# A minibinder for an MmcQ/YjbR family protein

A histidine sits in a loop of our target, an MmcQ/YjbR family DNA-binding protein from Phenylobacterium sp., offering a ring that can both lie against other side chains and form hydrogen bonds. Nearby are strands bearing hydrophobic and positively charged residues. Facing them is a 74-residue, three-helix minibinder.

Target sequence: MTSPPPAAVPQASALRAAIQAMPGAGGSPLALPSARGVTLWKVMGRMFAIQTDAPKNQSVILKCDPHLAEILKQQYAGVGHRSHLDRRFWISVTLDADVPLAETQRLVAHSYDLVRAGLTRKQKAELEALAT

Starting binder: GIDPSDLSEEGVLSIAFALEDLGEDFPDNPELRRYRAAFRRAVAGDGADYSEASKRRLFRRIYRLIRRLNRELA

A model of the two together, with the target as the first chain:
Amino acid sequence: MTSPPPAAVPQASALRAAIQAMPGAGGSPLALPSARGVTLWKVMGRMFAIQTDAPKNQSVILKCDPHLAEILKQQYAGVGHRSHLDRRFWISVTLDADVPLAETQRLVAHSYDLVRAGLTRKQKAELEALAT
Amino acid sequence: GIDPSDLSEEGVLSIAFALEDLGEDFPDNPELRRYRAAFRRAVAGDGADYSEASKRRLFRRIYRLIRRLNRELA
């Protein structure tokens, strides 16, 4: 028995709210005519999520540990490969599909944490100040 | 992967994403800056201003740059 889609908040809205609560996180549109509905989510100028919220494409692209990425791609039809090169693994997550909201939220947090871990000591200290 | 022959929204987004990512790692690279500017011009004018052949040539050059710069991050 499959549950009907929840009448609750769509995953795109829930993820925007979760991201906006993350210290130092901010978004800007990708300023291209063919990219309407695309938001670049960054922390200290570093991209951690690319969200497409368009009528026929509800998805988020996230940095992901390569080992985890392989597991997720095998586990979920809604997780795909989006890495532009082997060294910087990005996955795509189709929203409101077979990946539960809680899992997608964990993956967004994972991406944010990976990017935050790579920041300079000064940048990390600035983020800690914002969280207080 | 990136398919530099794909002029659709998906192909454009793939290149735009890769260029944004590389811009974070190479903020002062003049070659990357020039190609990012050329890319924006080529895709912003989506009418009759740009031939498909010219876009394909540009996308192939950008693809080669992306691959080279990512190898340099190794």

Every structure and every change in binding here is a computational prediction, unconfirmed by measurement. Each mutant is made from, and compared with, the current lead, which at first is the starting binder.

## The first helix and the loop before it

Which direction does predicted binding move when we change Leu7 to Thr, at a binder loop position with no steady target contact? Upward, and this mutant becomes the current lead. Thr7 makes no steady contact either, but the binder's Ser14 and Tyr63 now meet the target's histidine, His84, and Phe17 reaches the target's Leu85. The effect is presumably indirect.

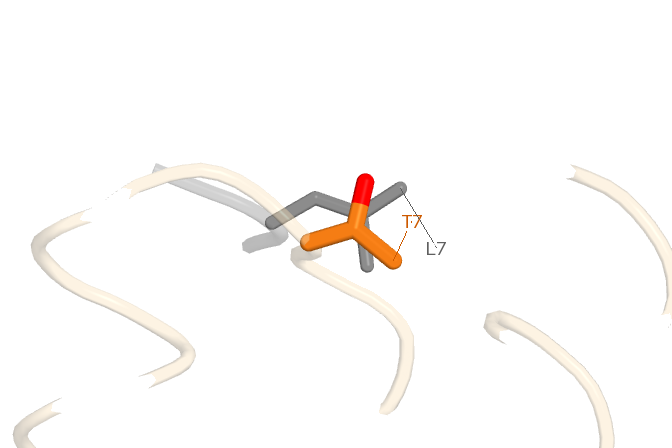
Leu7 to Thr, with the old side chain gray and the new one orange; target residues, blue in close-ups, are too distant to appear here. The close-ups each come from a single predicted structure, whose polar contacts are dashed; the discussion ignores those that don't recur across predictions.

Binder Glu20 lies against the target's Leu40 and Met47 and forms a salt bridge with Lys42. How does predicted affinity respond to Glu20 to Asn? It falls sharply, and no reliable bound structure emerges. Shorter and uncharged, asparagine probably cannot supply the same packing or charge pairing.

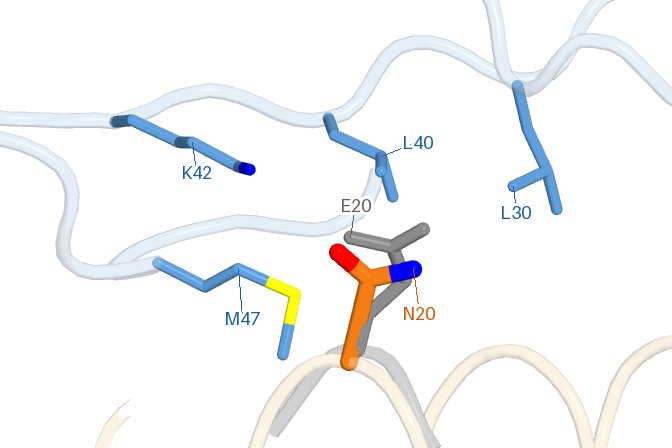
Glu20 to Asn beside the target's Leu30, Leu40, Lys42 and Met47.

Could Glu10 to Leu, replacing the binder's salt-bridge partner for the target's Arg82, give a tighter modelled hold? No, a much looser one. Leucine only grazes the arginine, and binder Glu24 loses some of its contact with the target's Arg46 and Met47. The missing negative charge is the likely cause.

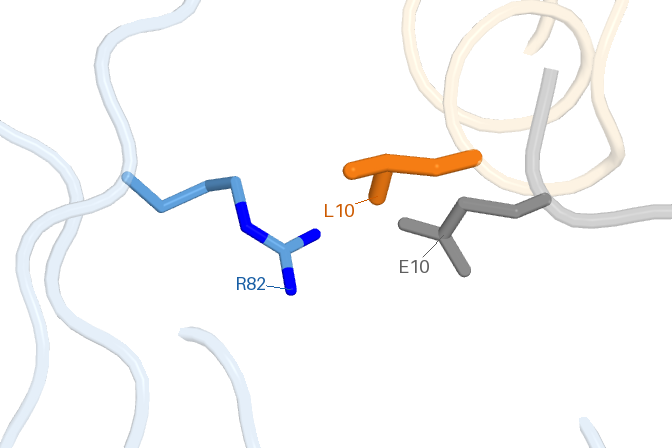
Glu10 to Leu near the target's Arg82.

Binder Ser14 hydrogen-bonds to the target's Ser83 and His84. Does predicted binding rise with Ser14 to Asp? Yes, and we carry it forward. Aspartate rests against both residues, while the binder's Glu20, Ile66 and Asn70 gain contact with the target's Leu30, His84 and Asp86, respectively. A carboxylate near the target's Arg82 may help, though the gain could come from the wider fit.

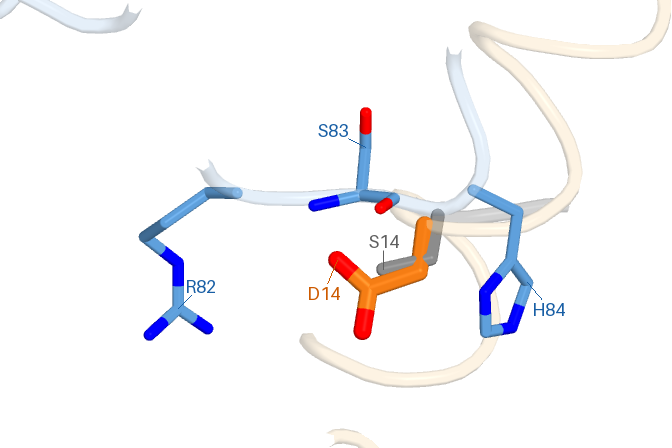
Ser14 to Asp beside the target's Arg82, Ser83 and His84.

Where does predicted binding go with Asp14 to Gly and Tyr63 to His together, both binder positions touching the target's His84? Nowhere much, so the current lead stays. Glycine scarcely reaches the loop, but His63 adds a hydrogen bond to His84. The replacements may offset each other, or Asp14's side chain may be dispensable.

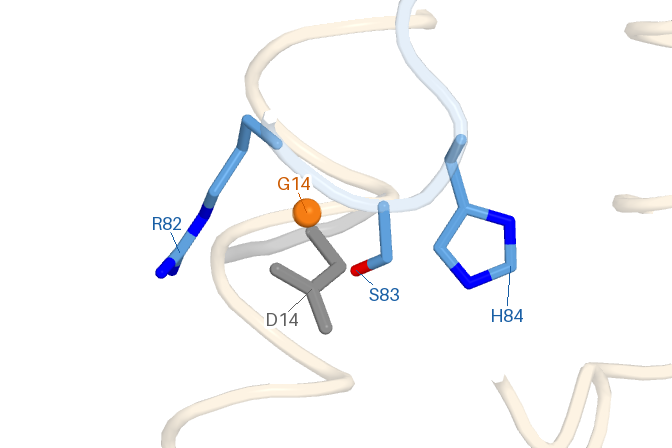
Asp14 to Gly near the target's Arg82, Ser83 and His84.

## Around the target's Arg46 and His84

Binder Ala18 touches the target's His84. Binder Glu24 pairs with the target's Lys42 and Arg46, and both contacts and hydrogen-bonds to Arg46 and Met47. What happens to predicted affinity with Ala18 to Gly plus Glu24 to Asp? It drops steeply. Gly18 hardly meets the loop, and Asp24 keeps the Lys42 salt bridge but loses the one to Arg46. This pair alone cannot tell us which replacement matters.

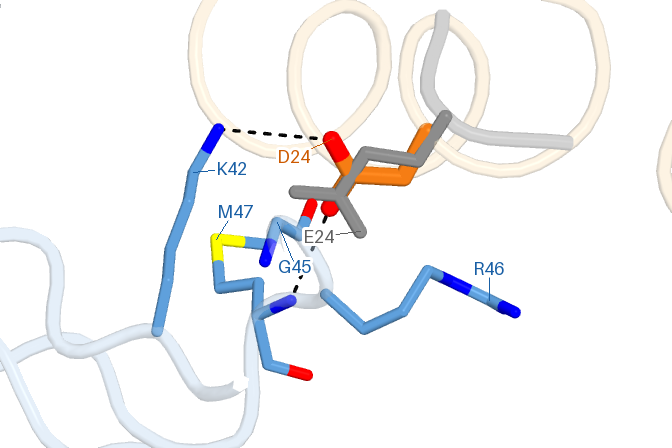
Glu24 to Asp among the target's Lys42, Gly45, Arg46 and Met47.

Could Ala18 to Gly alone, removing the methyl group that meets the target's His84, tighten the modelled hold? No, it loosens, though less than with the pair. Glycine merely brushes the target's Leu85. Lost packing and a more flexible helix may both contribute in this setting.

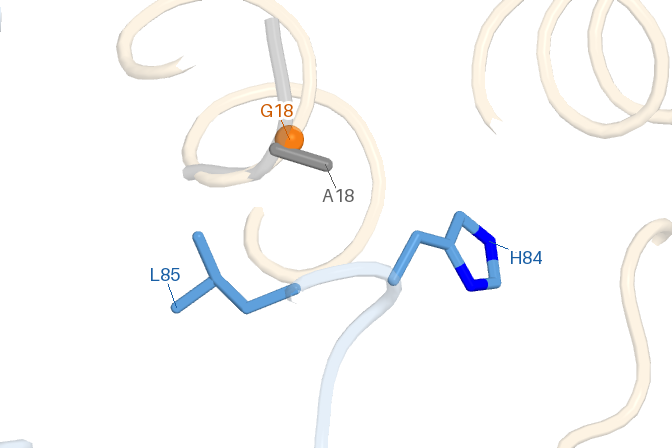
Ala18 to Gly near the target's His84 and Leu85.

Does predicted binding rise if Glu24 to Asp, at the contact with the target's Lys42, Arg46 and Met47, is joined by Asn70 to Gln, where the third helix touches the target's Asp86? No, it stays flat. Asp24 forms neither salt bridge, while Gln70 adds hydrogen bonds to the target's His84 backbone and Arg88. A gain could be masking a loss.

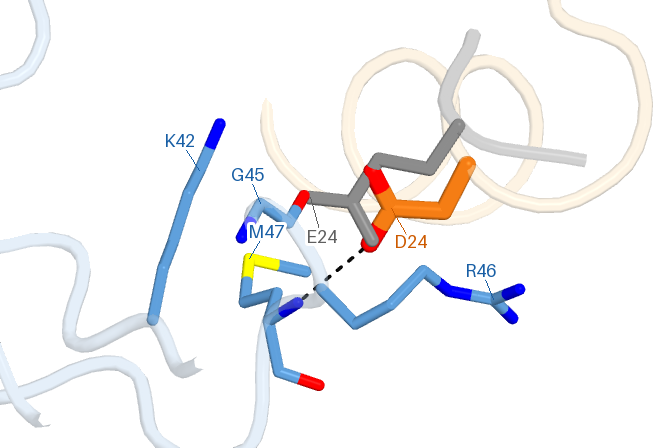
Glu24 to Asp facing the target's Lys42, Arg46 and Met47.

Which way, then, does predicted binding move with only Glu24 to Asp, shortening the partner of the target's Lys42 and Arg46? Neither way, so there is little loss to mask. Both salt bridges go, but aspartate still leans on Arg46 and hydrogen-bonds to the target's Met47 backbone. Those contacts seem sufficient here.

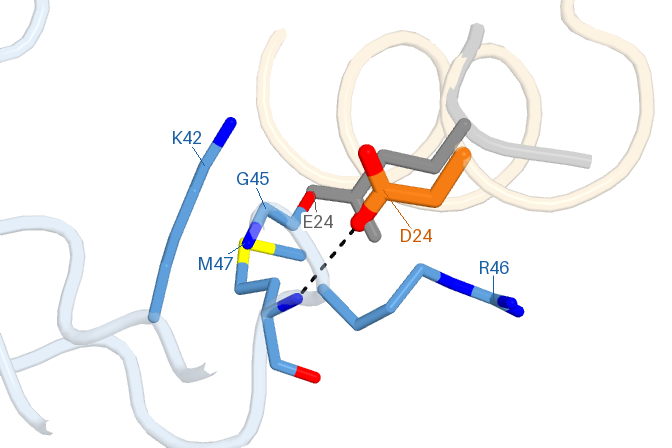
Glu24 to Asp on its own, beside the target's Lys42, Arg46 and Met47.

How does predicted affinity change with Ala18 to Asn, placing a larger, polar group where the binder meets the target's His84? It falls a long way. Asn18 lies against the target's Leu85 instead, the binder shifts, and its Phe17 loses Leu85. There is probably too little room for an amide.

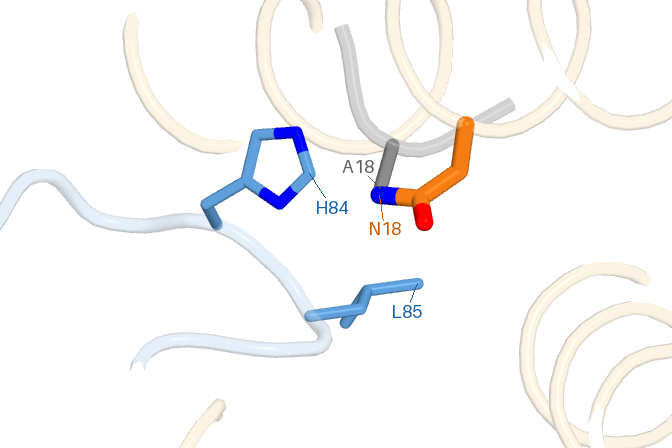
Ala18 to Asn beside the target's His84 and Leu85.

## The hydrophobic patch and its borders

Binder Phe17 nestles among the target's Leu30, Val38, Ile50, Ile61 and Leu85, while Glu20 meets Leu30, Leu40, Met47 and Lys42. Could Phe17 to Tyr with Glu20 to Asp tighten the modelled hold? No, it loosens. Tyrosine keeps the ring's contacts and adds Leu40; aspartate keeps the Lys42 salt bridge but loses its packing. A hydroxyl in greasy surroundings, the shorter acid, or both could be responsible.

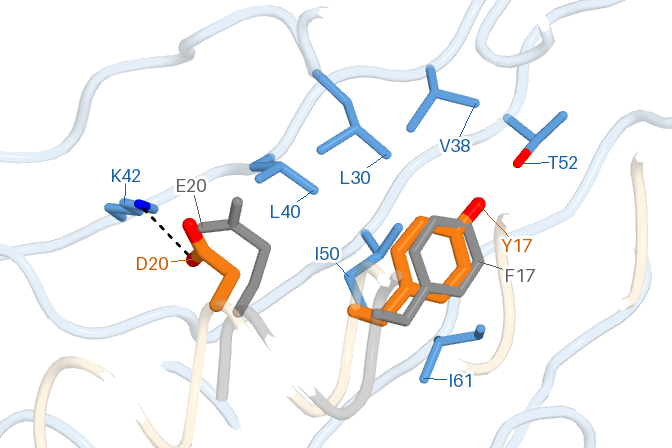
Phe17 to Tyr and Glu20 to Asp against the target's Leu30, Val38, Leu40, Lys42, Ile50 and Ile61.

Binder Glu10 pairs with the target's Arg82, and Phe39, in the second helix, just skims the target's Leu32. Does predicted binding rise with Glu10 to Met and Phe39 to Trp? No, it falls heavily. Both new side chains lie against those same partners, but the salt bridge is gone. The leucine result makes the lost charge a suspect, although tryptophan cannot be cleared.

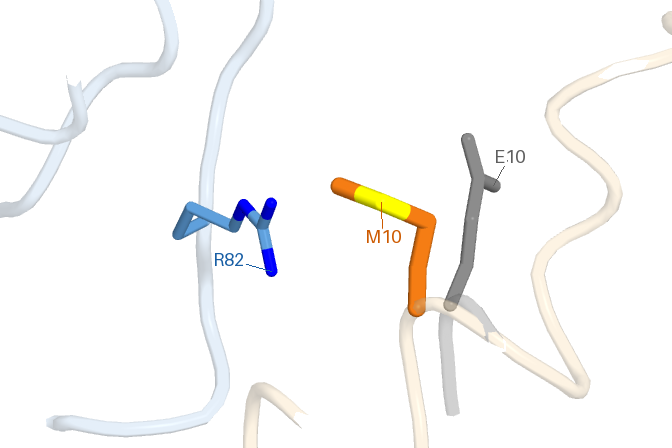
Glu10 to Met near the target's Arg82, with the old binder laid onto the new pose.

Binder Asp21 rests on the target's Leu85 and Trp90, and Asn70 on Asp86. Which direction does predicted binding take with Asp21 to Ala and Asn70 to Gln? Upward, and both enter the current lead. Alanine makes only faint contact, while glutamine again hydrogen-bonds to the target's His84 backbone and Arg88. Removing a charge from hydrophobic neighbours may help, particularly as Gln70 brought no gain alongside Asp24, but neither replacement is tested alone.

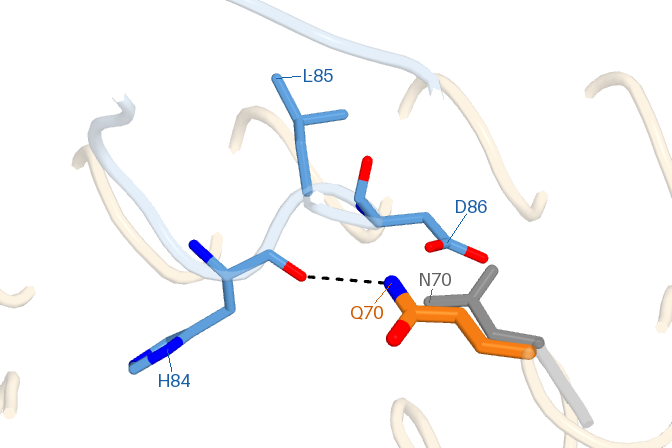
Asn70 to Gln beside the target's His84, Leu85 and Asp86.

## The rim of the interface

What does Asp49 to Arg, reversing a charge in a binder loop with no steady target contact, do to predicted affinity? It holds steady. Binder Asp14 loses a salt bridge it has by now formed with the target's Arg82, but Arg49 itself finds no lasting partner, probably being too remote to matter.

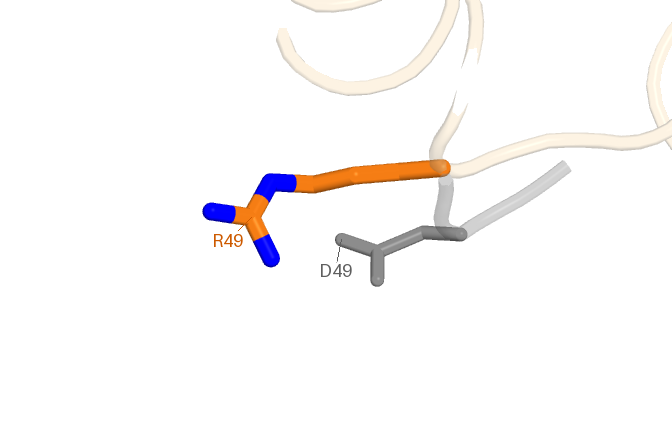
Asp49 to Arg, with no target residue close enough to draw.

Binder Glu9 touches the target's Ser34, and Val12 lightly brushes Leu32 and Ser34. Could Glu9 to Pro with Val12 to Thr tighten the modelled hold? No, it stays similar. Both new residues make only glancing contact, while the binder's Phe39 and Val43 settle onto Leu32. Proline is presumably tolerated because it sits near the start of the helix.

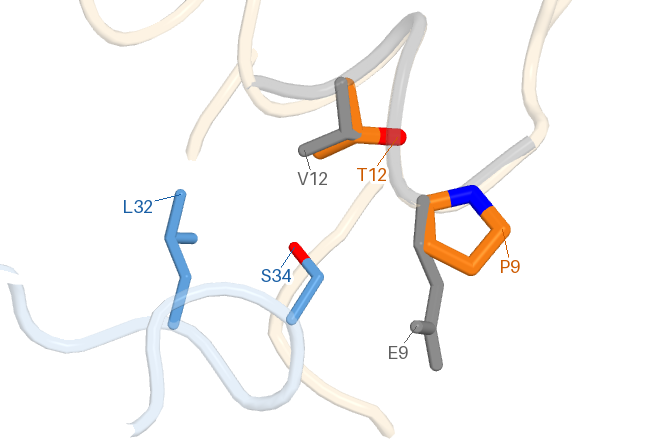
Glu9 to Pro and Val12 to Thr near the target's Leu32 and Ser34.

Binder Ala16 sits just beside the target's Leu30 and Leu32, and Asp25 forms a salt bridge with Arg46. Does predicted binding rise with Ala16 to Lys and Asp25 to Tyr? No, it falls drastically, leaving no trustworthy model of the complex. A long, charged side chain beside leucines could be at fault, as could losing the arginine's partner.

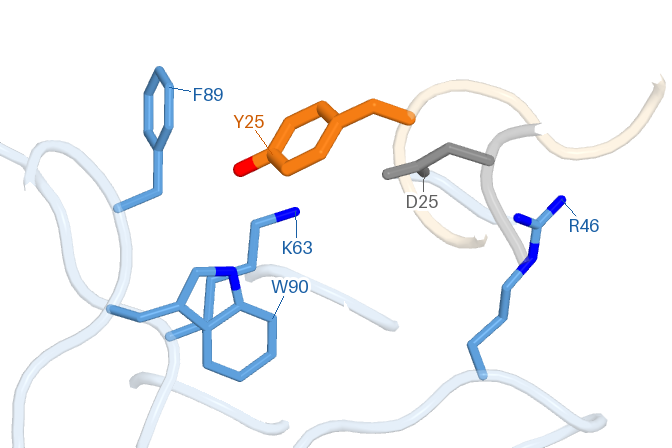
Asp25 to Tyr near the target's Arg46, Lys63, Phe89 and Trp90.

## Against the histidine loop and the strands

Where does predicted binding move with Tyr63 to His alone, changing a binder ring that rests on the target's His84? It stays level. Histidine keeps that contact, this time without a hydrogen bond, so either ring apparently serves.

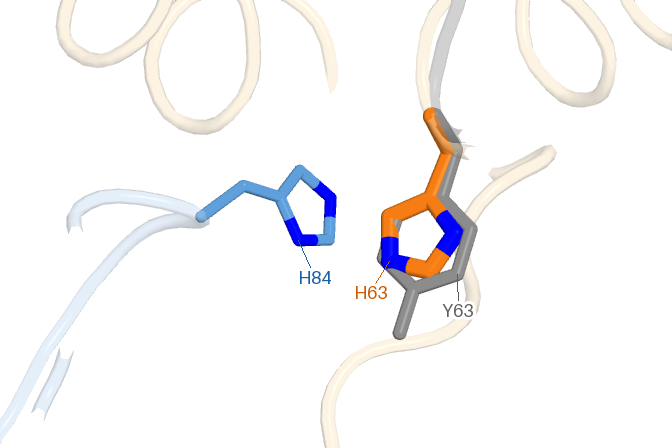
Tyr63 to His beside the target's His84.

How does predicted affinity respond to Ala18 to Gly, again at the contact with the target's His84, now that the binder carries Ala21 and Gln70? It holds steady. Glycine is again nearly out of reach, but binder Ile15 now meets His84 and may compensate. The cost of a replacement evidently depends on the rest of the binder.

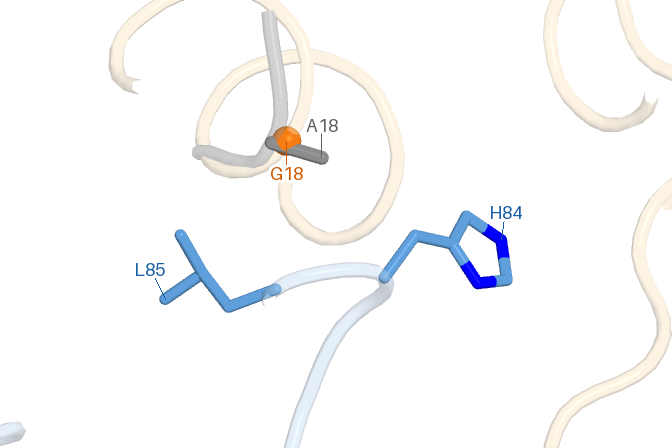
Ala18 to Gly in the current lead, near the target's His84 and Leu85.

Could Phe17 to Trp, enlarging the binder ring that spans the target's Leu30, Val38, Ile50, Ile61, Ser83 and Leu85, tighten the modelled hold? No, it loosens. Tryptophan loses Leu30 and Val38 while keeping the others, suggesting that its shape fits the patch less well.

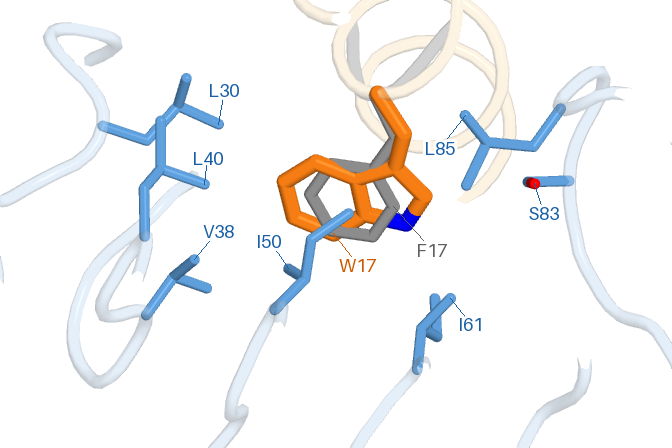
Phe17 to Trp among the target's Leu30, Val38, Leu40, Ile50, Ile61, Ser83 and Leu85.

## What this target asks of a binder

The best design carries Leu7 to Thr, Ser14 to Asp, Asp21 to Ala and Asn70 to Gln. It is predicted to bind far better than the start, with a confidently modelled interface.

Final binder: GIDPSDTSEEGVLDIAFALEALGEDFPDNPELRRYRAAFRRAVAGDGADYSEASKRRLFRRIYRLIRRLQRELA

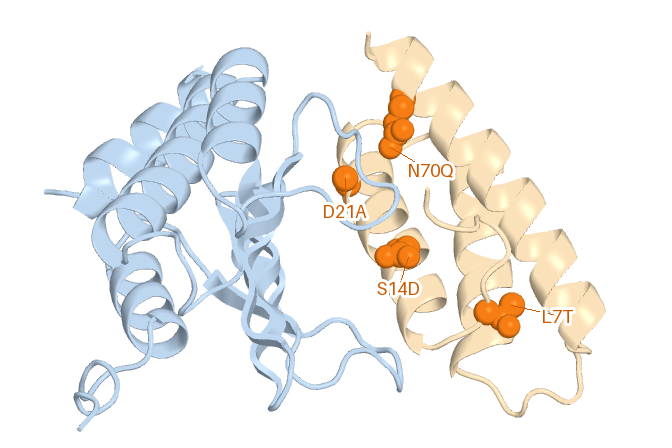
The final complex, with the target pale blue, the binder pale orange and side chains that differ from the start as orange spheres.

The predictions favor a first helix that lays Phe17 into the target's hydrophobic patch, with acids on either side: Glu10 for the target's Arg82, and Glu20, long enough to pack as well as pair, for Lys42. Toward the target's Arg46, binder position 24 accepts either acid, and Asp25 is prudent to keep, though never changed alone.

Around the target's His84, they favor Asp over Ser at binder position 14, a small residue at 18, with alanine the safer choice, and either Tyr or His at 63. Ala21 and Gln70 are favored as a pair, and Thr7 seems to help from outside the interface.

They argue against neutral replacements for the binder's Glu10 or Glu20, tryptophan at 17, asparagine at 18, and the combinations of Tyr17 with Asp20, Gly18 with Asp24, and Lys16 with Tyr25.